# Designing a minibinder against an Fe2OG dioxygenase domain

The target was an Fe2OG dioxygenase domain-containing protein from Petrosaviidae.

Target sequence: MAKLRERLKNKDDKGSRIGFGEHSDPQILTLLRSNEVEGLQIQSFSDSSVWTTVKADPSAFFINVGDTLQAMTNGRFVSVRHRAMLDAHRKRMSTIFFAAPSLQTLIYPLPEMVTHDNPQRYRPYTWAEYKRIMYSLRLATNRLELFVSDSKDSKAFMR

Starting binder sequence: MKIKFVPKKKGIYLLEIKEGGKVIYILFDLEKENAVLVKPKNSKLKYEVEKISPGTYLTKVKKS

In silico complex, binder last:
């Protein structure tokens, strides 16, 4: 069972406090339930400066796809960037379940997701490779960009 | 924990998550860009889903 409890962190007492910084989830899928304390925010696809607060409802599951399912669906489903904000007076508690493949699992767009109008966007990678890169990068880094198929490294090869 | 991502029909996939005898089913419709939390078998519960964006959803038990 892979469960994570969101921990409170205080970074700054001036205005809004970020408890867990902007990121996307690297796994396949995330399921989250929280107590009644608001704090989860989702970044707008159209404007990275816009953040939408998800209403806290202890009776509901928040569900988001991770980077791996975005890759498997060739970008049809998007791994949303999100963050958790602190409440000045109440502790936000959540139970989070992450669905991850085995380390040796090869991740690539399913063949039916690759079409003339949506050519292959991501090169194949193993879950182990992705995790290793994730540990070497900052939390806010868009890790999946390193696996975009149309990336050119010809100068590095030509060195 | 056991996780399966199983094709059901054209553009429809079932994500099955099993742990400790409990099962969560999520049905993905790639053409409509929807995901629906599917009730466990033997459950009479109904779920309502709010799509926030393609791949991001708020799902709760529907009260009648």

All structures and outcomes here were predicted by computation, and none was measured at the bench.

## 1. N34E and P54A

Basically, the binder mutations N34E and P54A pushed predicted binding downward. N34 had only grazed target F77, while the loop residue P54 had shared a backbone hydrogen bond with target V78. The mutant could not be placed reliably on the target. Losing proline's rigidity may have loosened the loop, but the two effects were not separated. The starting design remained the baseline, the best design so far.

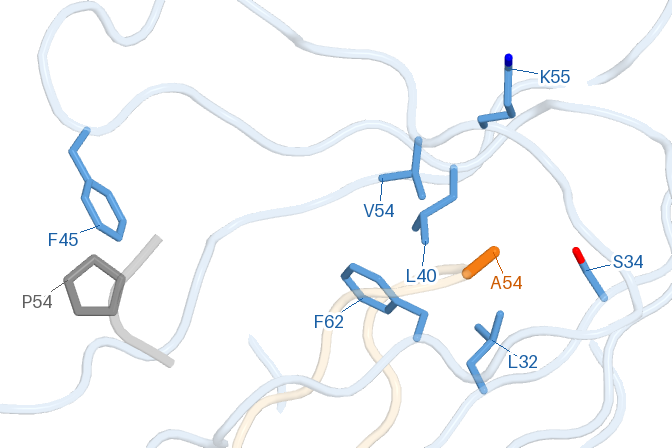
P54A laid onto the earlier pose, near target L40, F45 and F62, with the old side chain gray, the new one orange and target residues blue. Dashes in these pictures mark polar contacts in a single prediction; some don't hold up in repeat predictions, and the text doesn't count them.

## 2. F5S, F28L and L30R

Relative to the baseline, F5S, F28L and L30R made the modelled interaction weaker, and they were dropped. F5 had rested against target L69 and M72, F28 against target L69 and F77, and L30 against target F77 and M113. No dependable pose emerged. A small polar serine and a charged arginine would plausibly cover this hydrophobic patch poorly.

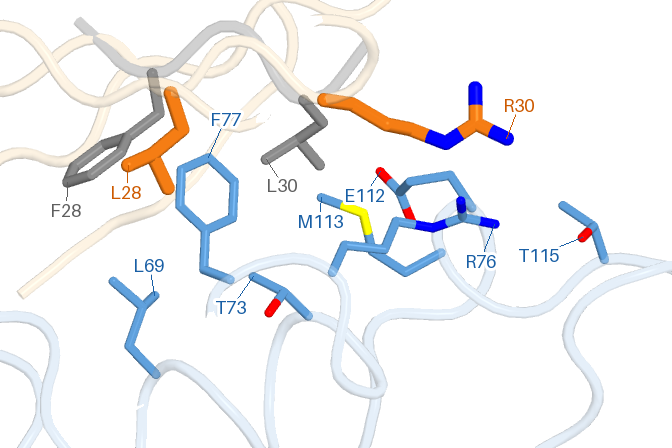
L30R and F28L, with target L69, T73, R76, F77 and M113.

## 3. F5E, E33Q and L58N

With F5E, E33Q and L58N, predicted binding came out far weaker than for the baseline, which stayed. F5 had covered target L69 and M72, L58 had met target A60 and F62, and E33 had just reached target R76 and F77. The mutant's placement was uncertain. The cost of burying a glutamate at position 5 was one possible explanation.

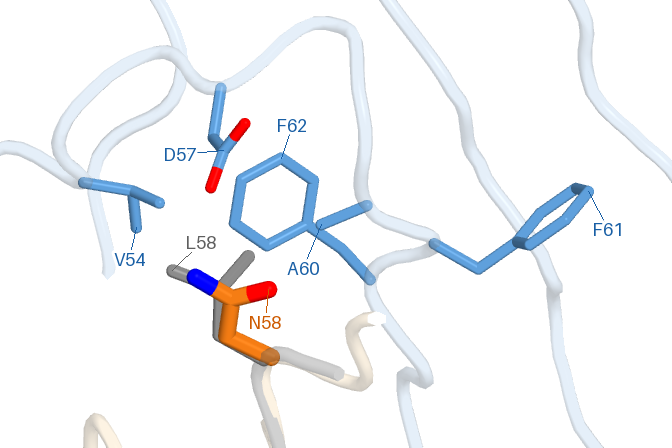
L58N, with target D57, A60, F61 and F62.

## 4. M1F, I26Y and I52L

The M1F, I26Y and I52L substitutions were about neutral for predicted affinity, and were not kept. F1 retained target F97 and added target L31 and F61, while L52 added target F62 to its contact with target I42. However, Y26 held only target I63, and both it and binder I24 lost target L31. Binder I3 switched from target A99 to F97. Gains and losses apparently cancelled.

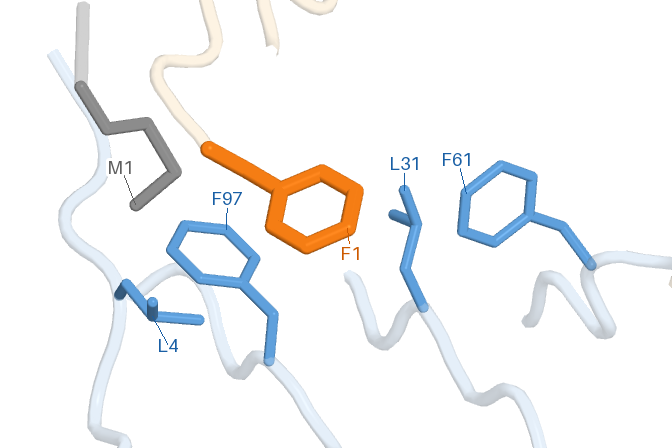
M1F, with the old binder laid onto the new pose beside target L4, L31, F61 and F97.

## 5. K8V, L15I and T59N

K8V, L15I and T59N pushed computed binding sharply downward, leaving the baseline unchanged. K8 had no lasting target contact, L15 had leaned on target L29, and T59 had paired its backbone with that of target F61. There was no trustworthy new pose to inspect. Asparagine suits a β-strand less well than threonine does, so it may have disturbed the pairing.

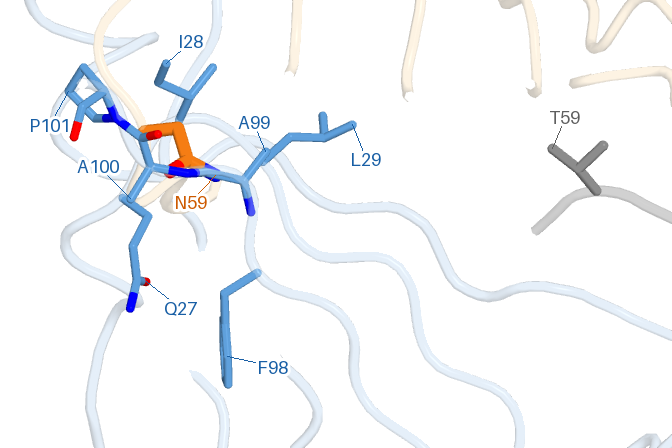
T59N laid onto the earlier pose, with target I28, L29, F98 and A99.

## 6. F28L and L58K

Relative to the baseline, F28L and L58K made the predicted interaction far stronger, and this mutant became the baseline. K58 kept leucine's contacts with target A60 and F62 and added a salt bridge to target D57. Lysine probably suited the site because its hydrocarbon stem can cover nonpolar surface while its charged tip reaches an acid. L28 retained target F77 but lost target L69.

Elsewhere, binder E33 settled against target F77, and binder A35 and Y57 against target I63, while binder I52, S53 and T56 lost packing contacts. Neither mutation was tested alone, so the credit belonged to the pair.

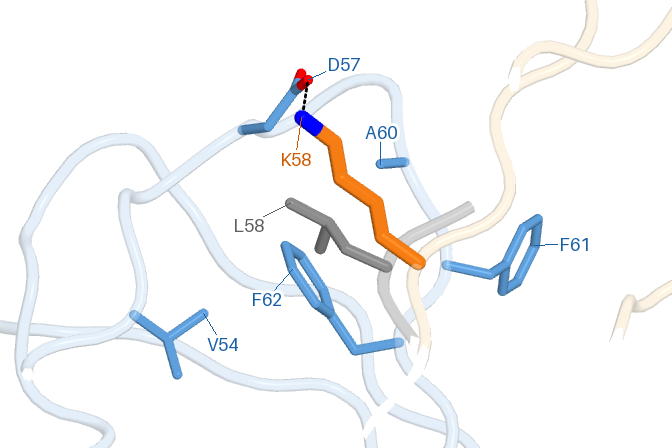
L58K, with target D57, A60, F61 and F62.

## 7. V49P

With V49P, modelled binding came out stronger than for the baseline, and the mutation was carried forward. Neither valine nor proline touched the target consistently, and binder Y57 shifted its packing from target I63 to V65. The contacts did not clearly explain the gain. Proline restricts the backbone and may have helped indirectly by shaping the binder.

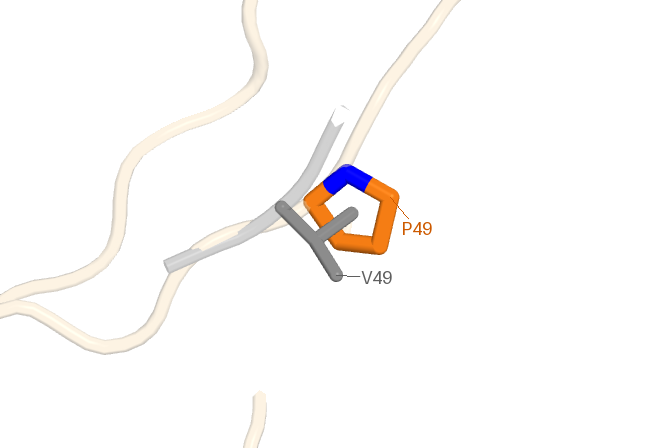
V49P, with no target residue near enough to be drawn.

## 8. L30M, G55H and V61H

The L30M, G55H and V61H substitutions greatly reduced predicted affinity and were discarded. H55 kept its backbone bond to target V65 and added contacts with target F45, F77 and V78. H61 stayed against target S59 and F61, while M30 lost target R76. Binder A35, L37 and Y57 lost target I63, L31 and V65, respectively. Histidine in place of tiny glycine may have made local contacts at the expense of the wider fit.

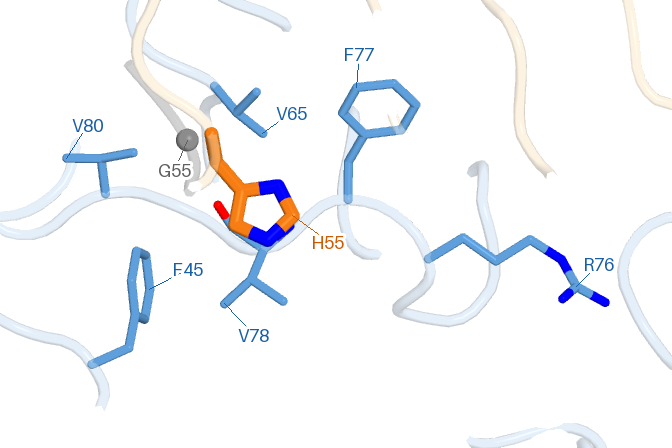
G55H, with target F45, V65, F77 and V78.

## 9. Y13W and N34K

Basically, Y13W and N34K pushed expected binding far downward, so the baseline held. W13 still lay against target L110, E112 and M113, but tyrosine's hydrogen bond to target E112 was gone. K34, like the asparagine before it, only brushed target F77. The missing hydroxyl was a likely contributor, although the new charge at position 34 could also have mattered.

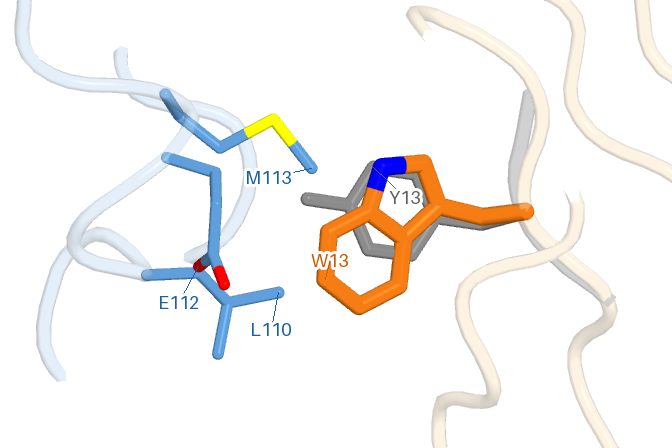
Y13W, with target L110, E112 and M113.

## 10. Y13R and Y57V

Relative to the baseline, Y13R and Y57V made the computed interaction much weaker, and both were dropped. R13 formed a salt bridge with target E112 but gave up target L110 and M113. V57 preserved the backbone bond to target I63 yet no longer reached target V65 and F77. Binder I26 and L30 also lost contacts. The charge pair apparently could not compensate for the lost packing.

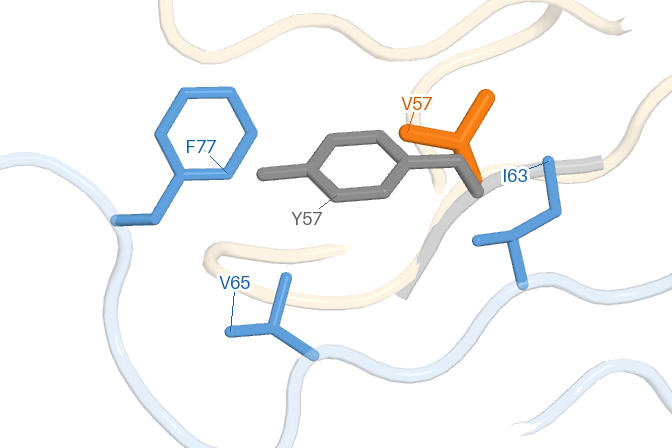
Y57V, with target I63, V65 and F77.

## 11. V61N

With V61N, predicted binding came out weaker than for the baseline, so valine stayed. V61 had made a backbone hydrogen bond with target S59 and nestled against target F61, whereas N61 merely skimmed that serine. Binder Y13 also lost target L110, and binder L30 lost target T73. This single mutation suggested that a nonpolar, strand-favoring residue helped secure this end of the paired strand.

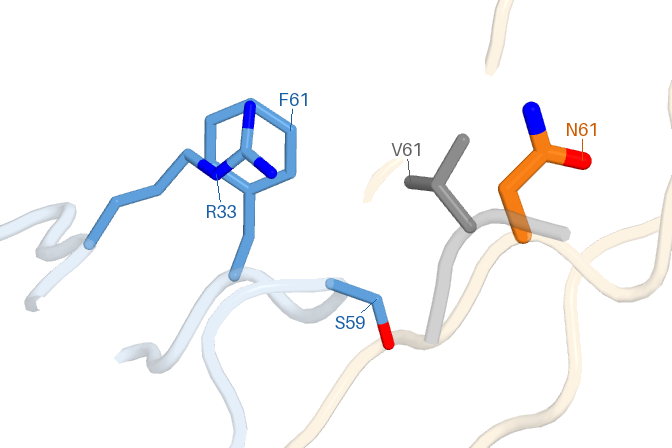
V61N, with target R33, S59 and F61.

## 12. L15I, V36Q and T56V

The L15I, V36Q and T56V substitutions enhanced predicted affinity, giving a new baseline. T56 had hydrogen-bonded to target N64, whereas V56, similar in shape but nonpolar, sat against target I42 and V80. I15 had less contact with target L29 than leucine had, and position 36 still only grazed target I63.

Binder L28 gained target L69, while binder L30 lost packing against target T73 and R76, and binder A35 lost target I63. The hydrophobic fit of V56 was a plausible source of the gain, but it was not isolated.

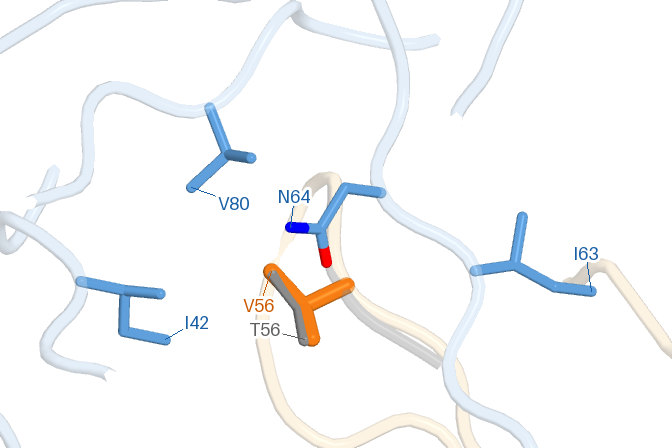
T56V, with target I42, I63, N64 and V80.

## 13. M1Y and I3P

M1Y and I3P pushed modelled binding steeply downward and were not retained. M1 and I3 had together covered target I28, F97, A99 and A100, but neither replacement held a contact. The binder shifted: its F5 left target I28, L69 and M72, its I17 and E19 met target F77, and its K22 approached the likewise positive target R76. Proline lacks a backbone amide hydrogen and may have disrupted the first strand.

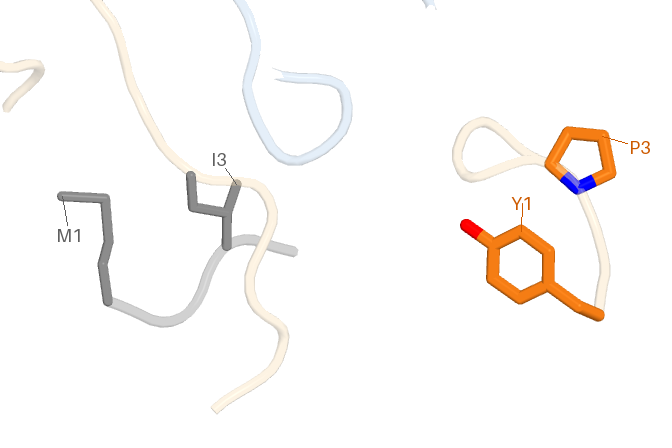
M1Y and I3P, with the old binder laid onto the new pose and no target residue near enough to be drawn.

## 14. G11K, L28R and V56Q

Relative to the baseline, G11K, L28R and V56Q made the predicted interaction far weaker, and the mutant was set aside. K11 lost glycine's backbone hydrogen bond to target E112, and R28 lost leucine's hold on target L69 and F77. Q56 kept target I42 and bonded to target N64, but left target V80. Binder F5, Y13 and I17 also lost contacts, despite some gains elsewhere. Arginine probably fitted the hydrophobic site poorly, though any of the mutations could have contributed.

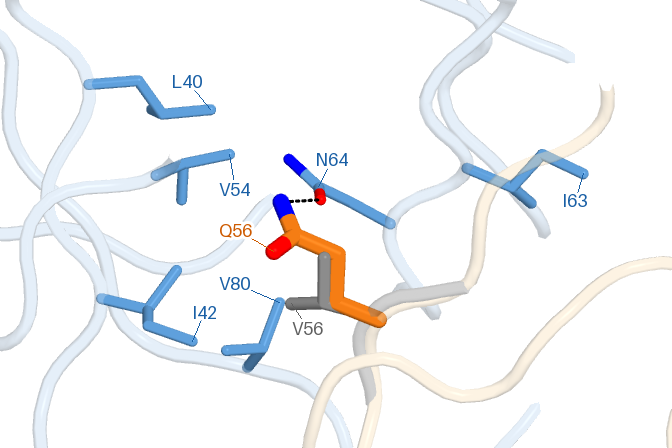
V56Q, with target I42, N64 and V80.

## 15. E19Y and G55M

With E19Y and G55M, computed binding came out far weaker than for the baseline, which was kept. E19 had scarcely reached target F97, while G55 had paired its backbone with that of target V65. The mutant had no reliable placement. As with histidine earlier, a large side chain at position 55 may have crowded the loop, but neither replacement was tried alone.

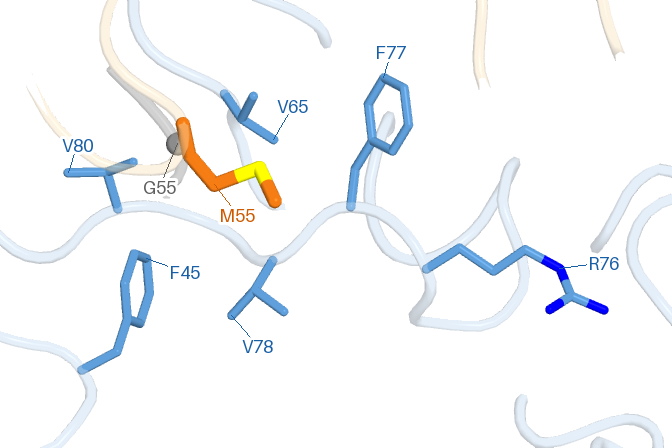
G55M, with target F45, V65, F77 and V78.

## 16. L30F and K60M

The L30F and K60M substitutions reduced expected affinity and were dropped. F30 lay against target T73, R76, F77 and M113, but lost leucine's backbone hydrogen bond to target R76 and its contact with target E112. Binder G11 lost its bond to that glutamate too. Uncharged M60 could not maintain the salt bridge with target D57. The lost polar interactions seemingly outweighed the extra packing.

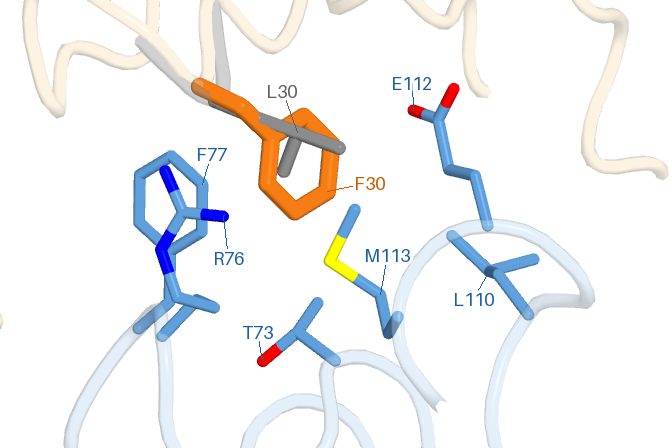
L30F, with target T73, R76, F77, E112 and M113.

## 17. G11P, D29R and P54H

Basically, G11P, D29R and P54H pushed predicted binding far downward, and the baseline stood. P11 lost the backbone bond to target E112, and R29 lost aspartate's faint contact with target F77. H54 kept target F45 and added target V78. Other contacts also appeared, but binder I3 lost target I28 and A100, and binder F5 lost target L69. Changing glycine and proline in the loops may have altered how the strands were presented.

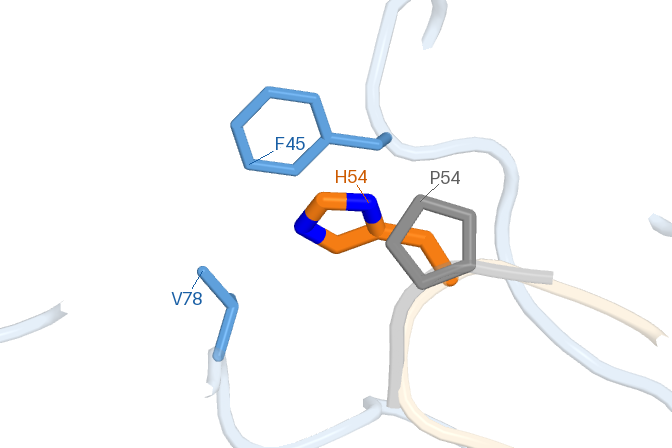
P54H, with target F45 and V78.

## 18. E33L, Y57F and V61L

Relative to the baseline, E33L, Y57F and V61L made the modelled interaction much weaker, and they were not adopted. L33 still touched target R76 but lost the salt bridge to it, along with target F77. F57 kept its backbone bond to target I63 and its contact with target F77, but lost target V65. L61 made no persistent contact, whereas valine had held target S59 and F61. The bonds from binder G11 to target E112 and binder K60 to target D57 also disappeared. Several losses probably added up.

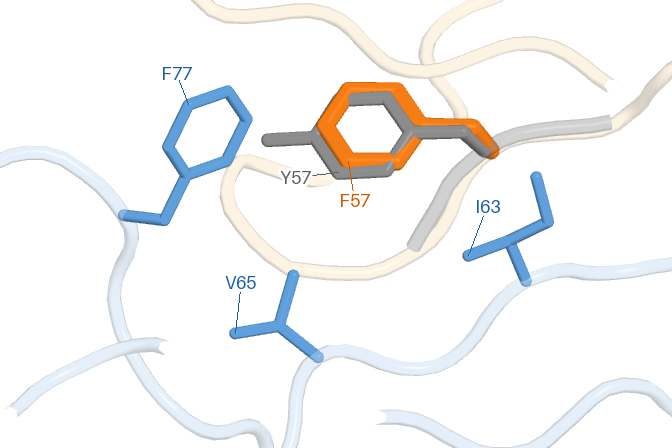
Y57F, with target I63, V65 and F77.

## The final design and what the target favored

The best design overall was mutant 12, which carried L15I, F28L, V36Q, V49P, T56V and L58K. Its predicted binding was far better than that of the start, and its interface was modelled with confidence.

Final binder sequence: MKIKFVPKKKGIYLIEIKEGGKVIYILLDLEKENAQLVKPKNSKLKYEPEKISPGVYKTKVKKS

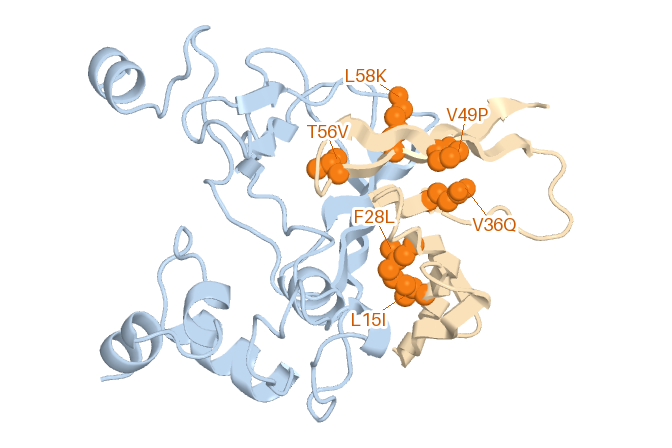
The whole final complex, with the target pale blue, the binder pale orange and side chains that differ from the start as orange spheres.

The predictions favored a binder whose G55, Y57, T59 and V61 paired backbone to backbone with target V65, I63, F61 and S59. Along this stretch they preferred glycine at 55, a compact nonpolar valine at 56 and 61, tyrosine at 57, and lysines at 58 and 60 facing target D57.

They also favored broad hydrophobic cover, with binder M1 and I3 near target A99 and A100, and binder F5, L28 and L30 across target L69, M72, F77 and M113. Polar contacts bordered this patch: binder G11 and Y13 bonded to target E112, and acidic binder E33 paired with target R76. Away from the interface, proline was preferred to valine at binder position 49.

The predictions argued against polar or charged residues at binder positions 5, 28 and 30, bulk at 55, proline at 3 or 11, and removing the tyrosines at 13 and 57 or the salt bridges. Only V49P and V61N were tested singly, so the other preferences remained inferences from combined mutations.